# A nanobody against a Desulfobacter sulfur relay protein

The target was a TusE/DsrC/DsvC family sulfur relay protein from Desulfobacter.

Target sequence: MATLEFNGKTFEIDEDGFLLDYNMYNEEWVKYVQTQEGIDEMTDEHWKLVEVLQDYYEKNGIAPMVRVLSKLTKFKLKHIYELFPSGPGKGACKMAGLPKPTGCV

Starting nanobody, numbered sequentially along the chain: QVQLVESGGGLVQVGGSLRLSCVVSGSTFDNQKIGWYRQAPGKRREMVADIMAFDVKIYAGSVKGRFTISRDNAKKTSYLQMNNVKPEDTGVYYCRLEVGGDYWGQGTQVTVSS

Here is the predicted structure of the unmutated complex.
Amino acid sequence: MATLEFNGKTFEIDEDGFLLDYNMYNEEWVKYVQTQEGIDEMTDEHWKLVEVLQDYYEKNGIAPMVRVLSKLTKFKLKHIYELFPSGPGKGACKMAGLPKPTGCV
Amino acid sequence: QVQLVESGGGLVQVGGSLRLSCVVSGSTFDNQKIGWYRQAPGKRREMVADIMAFDVKIYAGSVKGRFTISRDNAKKTSYLQMNNVKPEDTGVYYCRLEVGGDYWGQGTQVTVSS
Repeated sequence: MATLEFNGKTFEIDEDGFLLDYNMYNEEWVKYVQTQEGIDEMTDEHWKLVEVLQDYYEKNGIAPMVRVLSKLTKFKLKHIYELFPSGPGKGACKMAGLPKPTGCV
Repeated sequence: QVQLVESGGGLVQVGGSLRLSCVVSGSTFDNQKIGWYRQAPGKRREMVADIMAFDVKIYAGSVKGRFTISRDNAKKTSYLQMNNVKPEDTGVYYCRLEVGGDYWGQGTQVTVSS
């Protein structure tokens, strides 16, 4: 467990850098993950991935498996890696404020 | 050759303050990950604080709200401000620079007395 400070905002994270409390998700969290992924500007496709993940998590209590995520977004895995270089788990799920996934890898 | 030299360690009373410095030479410094680790006798070395590109700072839970990491890029120096120190903060404090590899200083002793 650690405390992350970025742009005057503070987040509690696990040892792998995921938010401990989903309700702490905000725009500064997104900007922080952008710096880690090397994403200069969020596009509609980035936001689609994040929003689908958040909607699924809110309904189901867990992140979707990659196969399910790919189906819901219509994005192939290769395209998800183009959008988030760290992948659907360490990149997209992390940006979405989800806890460390067991299925999104 | 990359060198990291820590200074500012010493004896400090419980509840007191101390400022550690780490001067880096022989390497780039801007946007590099630089941090502070500590080791008490018989314990593993543990992360205390890191500062990274974009002024991202990470603190161990045990020092949250008491320690502050900063840097001065012009001086190639990182600082650890230690406030409200506790006996468990006693140990050797090491500076670490990540720039294609890991570089460590020799350490500076901090002793918290009651």

All structures and binding effects here were computed rather than measured, and they may be mistaken.

## CDR2 and the target's N-terminal strand

The first candidate changed binder valine 56 to proline and tyrosine 59 to serine, both in CDR2, and on this prediction binding would be far weaker. Val56 had rested against target Leu4, Phe6 and Tyr32, while Tyr59 paired its backbone with target Thr3. The variant could not be placed reliably. Proline may have distorted the strand pairing, though neither replacement was tested alone.

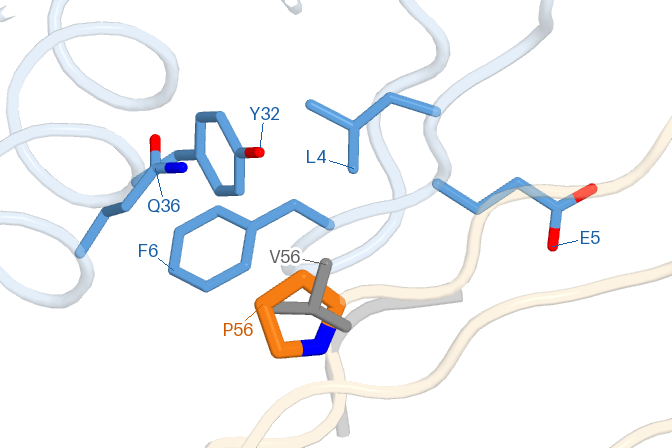
Valine 56 to proline, with the old side chain gray, the new one orange, and target Leu4, Glu5, Phe6, Tyr32 and Gln36 blue. The close-ups each come from a single predicted structure, whose polar contacts are dashed; the text follows the consensus of the predictions, so the two can differ.

The valine 56 to alanine candidate, set against the running best, was predicted to bind tighter. Ala56 kept target Tyr32 but gave up Leu4 and Phe6, while binder Met52 gained packing against target Gln36 and binder Ala53 gained a backbone hydrogen bond to it. The smaller side chain probably let the loop settle against the target's helix. Ala56 was carried forward.

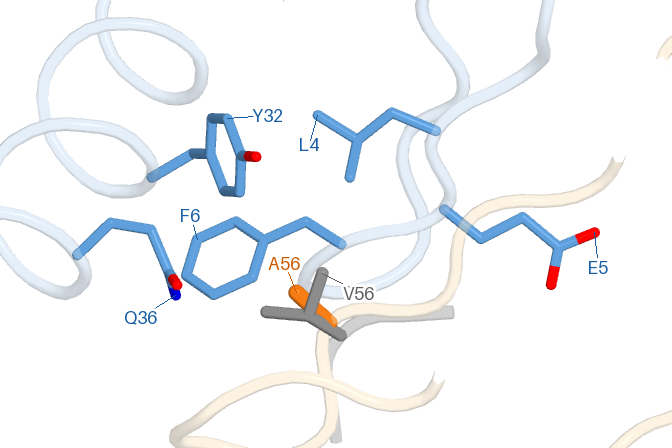
Valine 56 to alanine beside target Leu4, Phe6, Tyr32 and Gln36.

With alanine 53 to serine and isoleucine 58 to valine, the binder was computed to hold the target about as strongly as the running best. Ser53 kept the backbone hydrogen bond to target Gln36 and added another hydrogen bond to it. Val58, one carbon smaller, retained target Ile13 but lost Leu4. A gain and a loss may have cancelled, and neither replacement was kept.

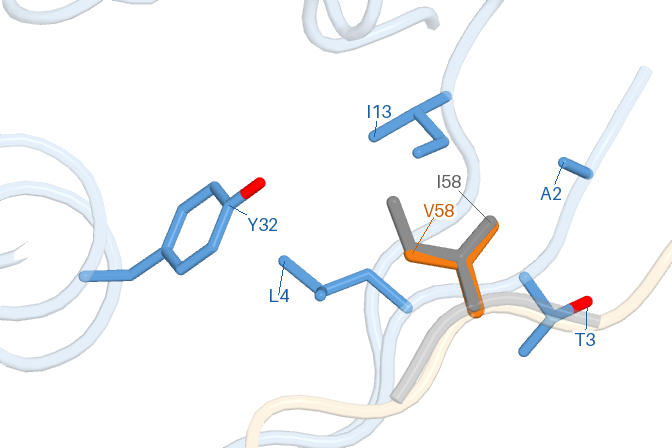
Isoleucine 58 to valine near target Thr3, Leu4, Ile13 and Tyr32.

## Between the helix and the strands

When binder phenylalanine 54 was changed to valine, predicted binding went down. The ring had lain against Thr35 on the target's helix, whereas valine only grazed target Phe6, and binder Ala53 lost its hydrogen bond to target Gln36. A side chain branched at the beta carbon may have suited this part of the loop poorly.

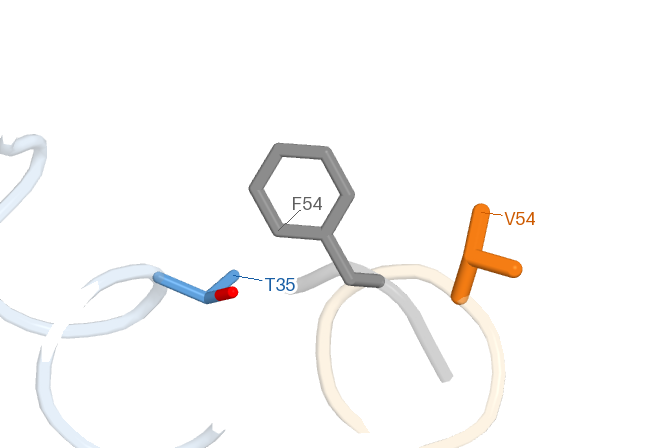
Phenylalanine 54 to valine beside target Thr35.

Carrying isoleucine 58 to tyrosine, the binder formed a modelled interaction far weaker than that of the running best. Ile58 had fitted against target Leu4 and Ile13, and with tyrosine no dependable binding arrangement emerged. That aliphatic patch probably lacked room for a large ring with a polar tip.

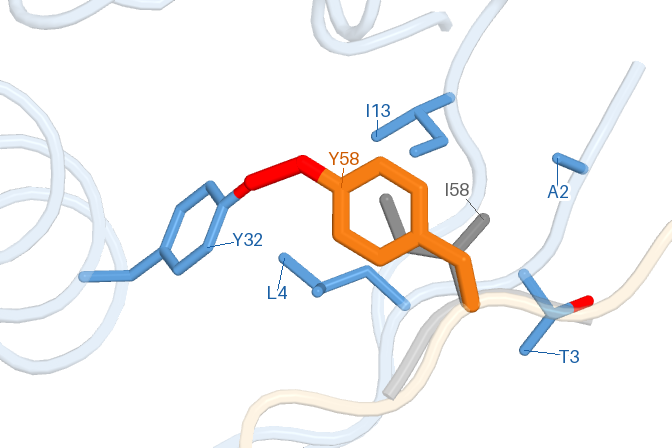
Isoleucine 58 to tyrosine near target Thr3, Leu4, Ile13 and Tyr32.

Relative to the running best, binder methionine 52 to isoleucine with alanine 56 to valine made the predicted interaction much weaker. Met52 had leaned on target Gln36 and Ala56 on target Tyr32, but the variant's placement was uncertain. Because the starting design had docked with Val56 and differed only at position 52, suspicion fell on the isoleucine, in addition to the lost benefit of alanine.

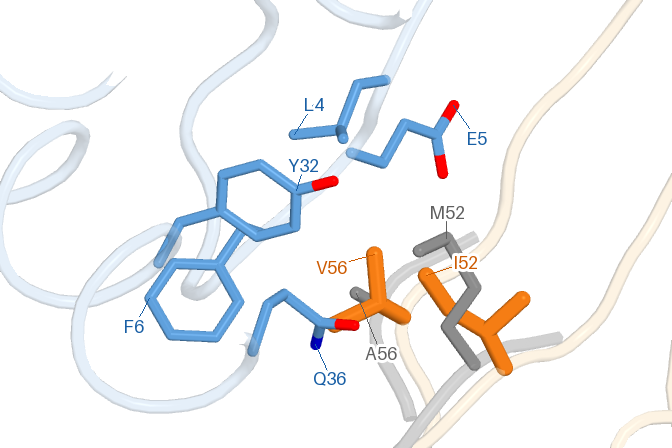
Alanine 56 to valine and methionine 52 to isoleucine, with target Leu4, Phe6, Tyr32 and Gln36.

## Around target Glu5 and Thr35

Changing binder tyrosine 59 to glutamate would, by the prediction, weaken binding. The backbone hydrogen bond with target Thr3 survived, but the ring's packing against target Glu5 was gone. Putting one carboxylate near another may have added repulsion to that loss.

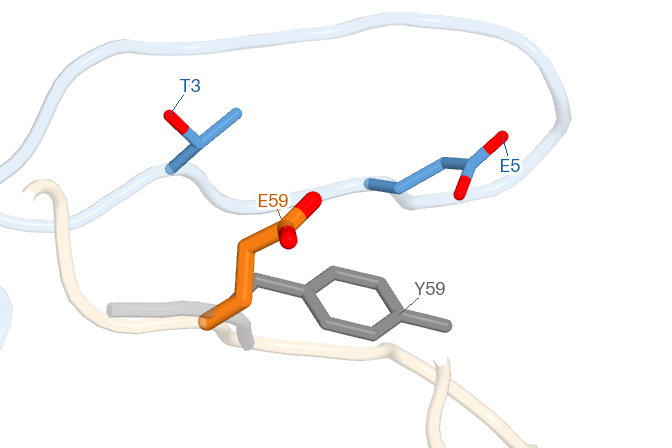
Tyrosine 59 to glutamate beside target Thr3 and Glu5.

The phenylalanine 54 to asparagine candidate and the running best were predicted to bind about equally. Asn54 traded the ring's packing on target Thr35 for glancing contacts with target Phe6, Thr35 and Gln36, and binder Met52 and Ala53 lost their hold on Gln36. The contacts did not explain why this was tolerated when valine was not, though asparagine's ease in turns may have helped. Phe54 stayed in place.

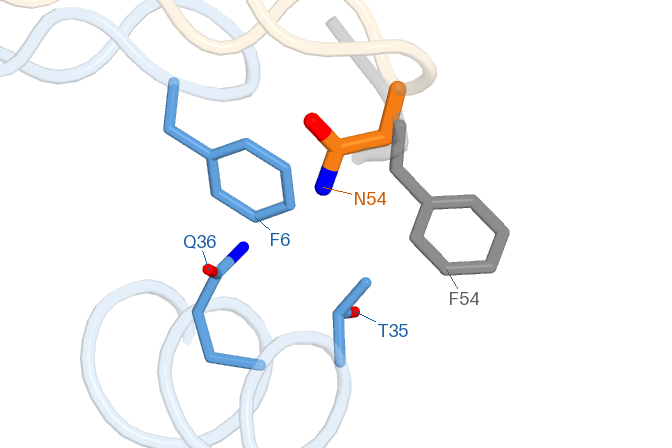
Phenylalanine 54 to asparagine with target Phe6, Thr35 and Gln36.

Assessed for binding, the candidate with aspartate 55 to tryptophan and tyrosine 59 to aspartate was expected to hold far less strongly than the running best. Binder Asp55 had only brushed target Glu5, while Tyr59 had packed against it and bonded to target Thr3. No trustworthy complex was obtained. Another acid at position 59 plausibly hurt, but its effect could not be separated from that of the bulky tryptophan.

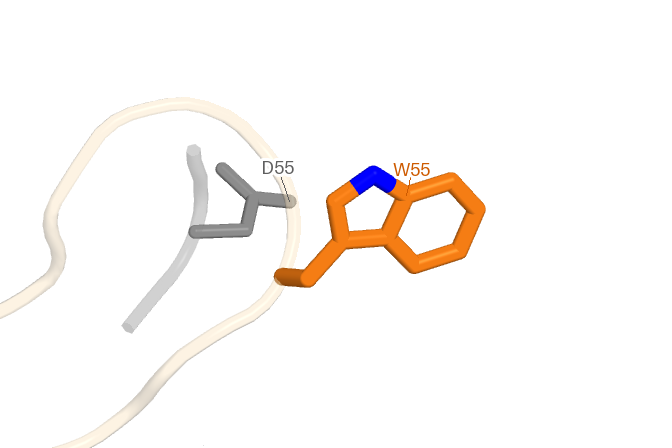
Aspartate 55 to tryptophan, laid onto the earlier design's pose, with no target residue close enough to draw.

## The helix face at target Tyr32 and Gln36

Changing binder alanine 53 to tyrosine sent predicted binding up. Tyr53 preserved the backbone hydrogen bond to target Gln36 and also packed against that residue, while binder Met52 ceased to do so. A broad ring probably covered the glutamine better than the methionine had. Tyr53 joined Ala56 in the running best.

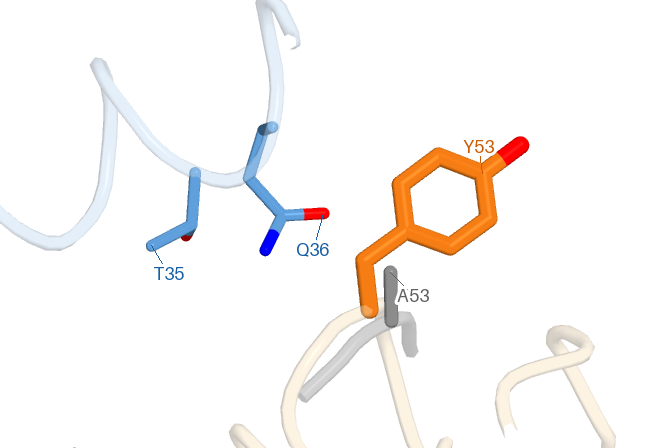
Alanine 53 to tyrosine beside target Thr35 and Gln36.

With alanine 56 to leucine, the binder made a computed interaction much weaker than that of the running best. The alanine methyl had by now nestled against target Phe6 and Tyr32, and the leucine variant found no convincing position on the target. Together with alanine's advantage over valine, this suggested a tight space where size mattered more than added hydrophobicity.

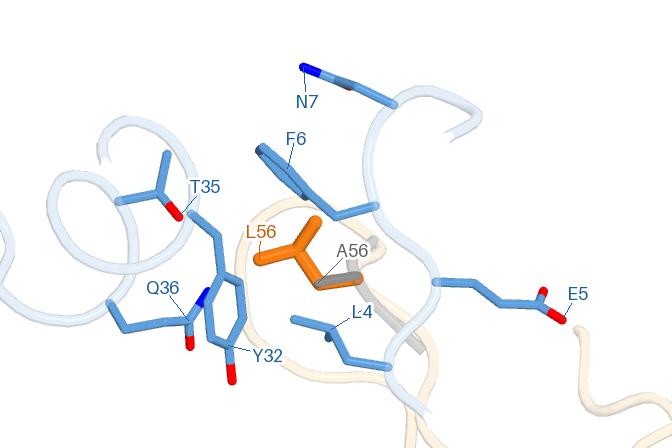
Alanine 56 to leucine, laid onto the earlier design's pose, among target Leu4, Phe6, Tyr32, Thr35 and Gln36.

## The strand edge and the neighbouring loop

Compared with the running best, binder lysine 57 to serine greatly weakened the modelled interaction. Both residues made the same backbone hydrogen bond with target Glu5, so the contacts left the drop unexplained. Serine may have supported the extended backbone less well, or the lysine's charge may have helped near this acidic stretch of the target.

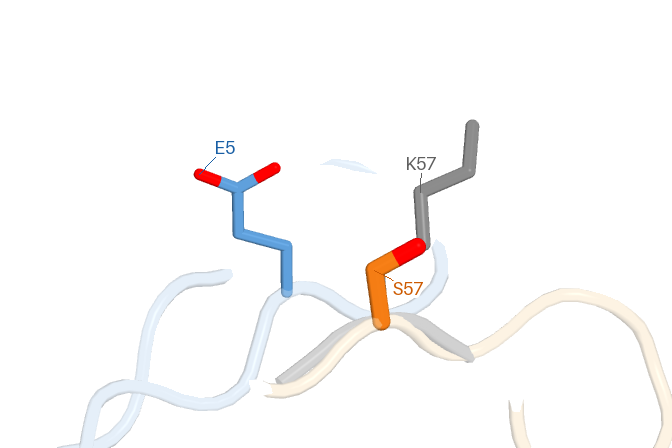
Lysine 57 to serine opposite target Glu5.

On the next prediction, binder methionine 52 to threonine would make binding far weaker. Met52 had only skimmed target Tyr32 and Gln36, and Thr52 still skimmed Gln36, yet binder Tyr53 lost both its hydrogen bond and its packing there. Methionine therefore seemed to matter by positioning its neighbour, which a short, branched residue apparently did less well.

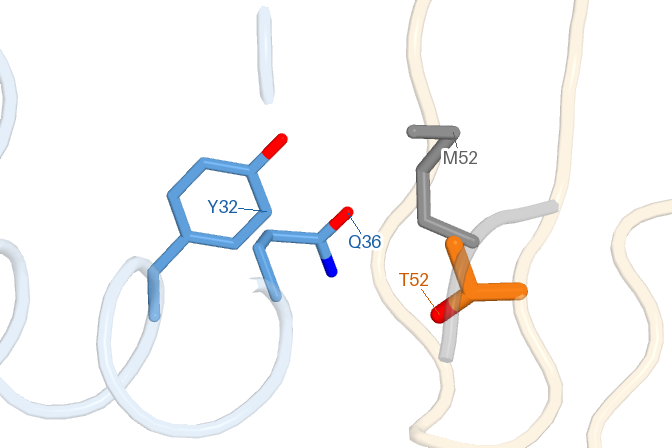
Methionine 52 to threonine near target Tyr32 and Gln36.

The candidate combining methionine 52 to isoleucine with tyrosine 53 to alanine, versus the running best, was predicted to bind much more weakly. Ile52 made the same faint contacts as methionine, and Ala53 kept the hydrogen bond to target Gln36 without the ring's packing. Further along, binder Ala56 lost target Phe6 and binder Ile58 lost target Leu4. Removing the tyrosine undid an earlier gain, and branching at position 52 may also have shifted the loop.

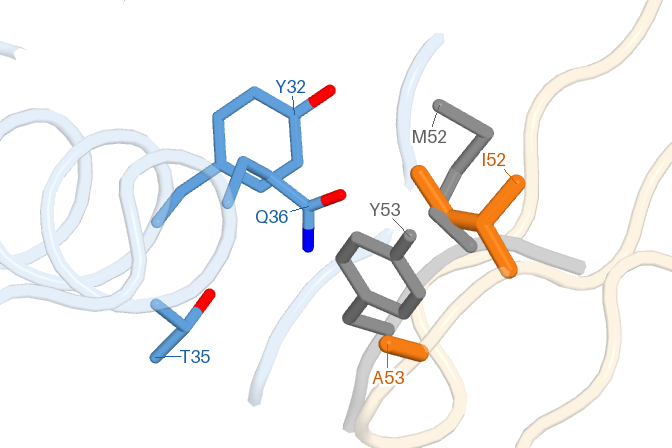
Tyrosine 53 to alanine and methionine 52 to isoleucine, with target Tyr32, Thr35 and Gln36.

When phenylalanine 54 to glycine and lysine 57 to isoleucine were made together in the binder, computed binding rose. Gly54 gave up the packing on target Thr35, only grazing it and Phe6, while Ile57 kept the backbone bond with target Glu5. No new contact accounted for the gain. Glycine may have eased the turn and isoleucine may have steadied the strand, but neither could be credited alone. Both were carried forward.

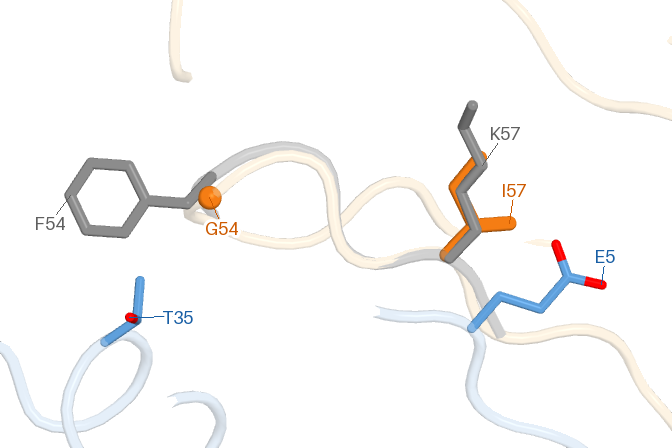
Lysine 57 to isoleucine and phenylalanine 54 to glycine, with target Glu5 and Thr35.

Bearing tyrosine 53 to arginine and tyrosine 59 to glutamine, the binder formed a weaker predicted interaction than the running best. Both positions kept their backbone hydrogen bonds, but their respective packing against target Gln36 and Glu5 disappeared, as did the salt bridge from binder Lys64 to target Glu12. Flexible polar chains seemed poor substitutes for the rings, although each replacement's share was unknown.

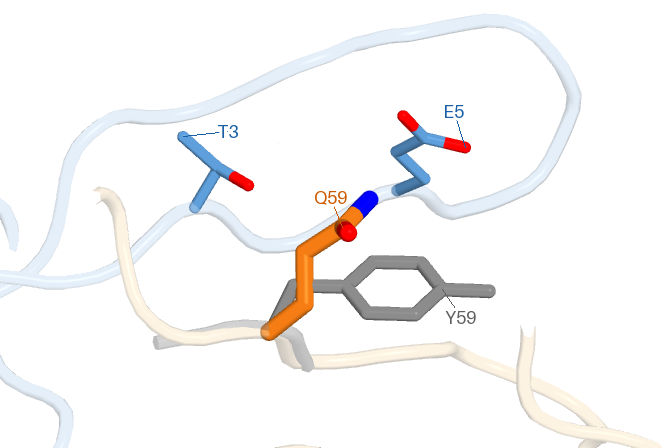
Tyrosine 59 to glutamine beside target Thr3 and Glu5.

## The interface as a whole

The best design overall carried alanine 53 to tyrosine, phenylalanine 54 to glycine, valine 56 to alanine and lysine 57 to isoleucine. It was predicted to bind far better than the starting nanobody, and its interface was modelled with confidence.

Final sequence: QVQLVESGGGLVQVGGSLRLSCVVSGSTFDNQKIGWYRQAPGKRREMVADIMYGDAIIYAGSVKGRFTISRDNAKKTSYLQMNNVKPEDTGVYYCRLEVGGDYWGQGTQVTVSS

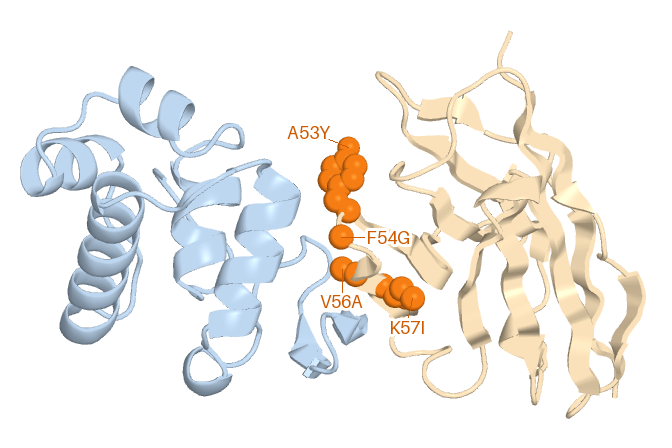
The whole final complex, with the target pale blue, the binder pale orange, and side chains that differ from the start as orange spheres.

The predictions favored a binder that paired its backbone with the target's N-terminal segment, Ile57 with target Glu5, Tyr59 with target Thr3 and framework Gly61 with target Met1. Binder Lys64, also in the framework, added packing on target Thr3 and a salt bridge to Glu12.

Backbone pairing alone was not enough. On the binder, the predictions favored tyrosine at 53 against target Gln36, a small alanine at 56 against target Phe6 and Tyr32, a medium aliphatic residue at 58 against target Leu4 and Ile13, and tyrosine at 59 over target Glu5. Methionine was preferred at 52 despite its light contact. Position 54 did not need a ring, and glycine there did well in combination with isoleucine at 57.

The binder residues to avoid, on these predictions, were beta-branched ones at 52 or 54, bulk at 56, serine at 57, a large aromatic at 58 and an acid at 59.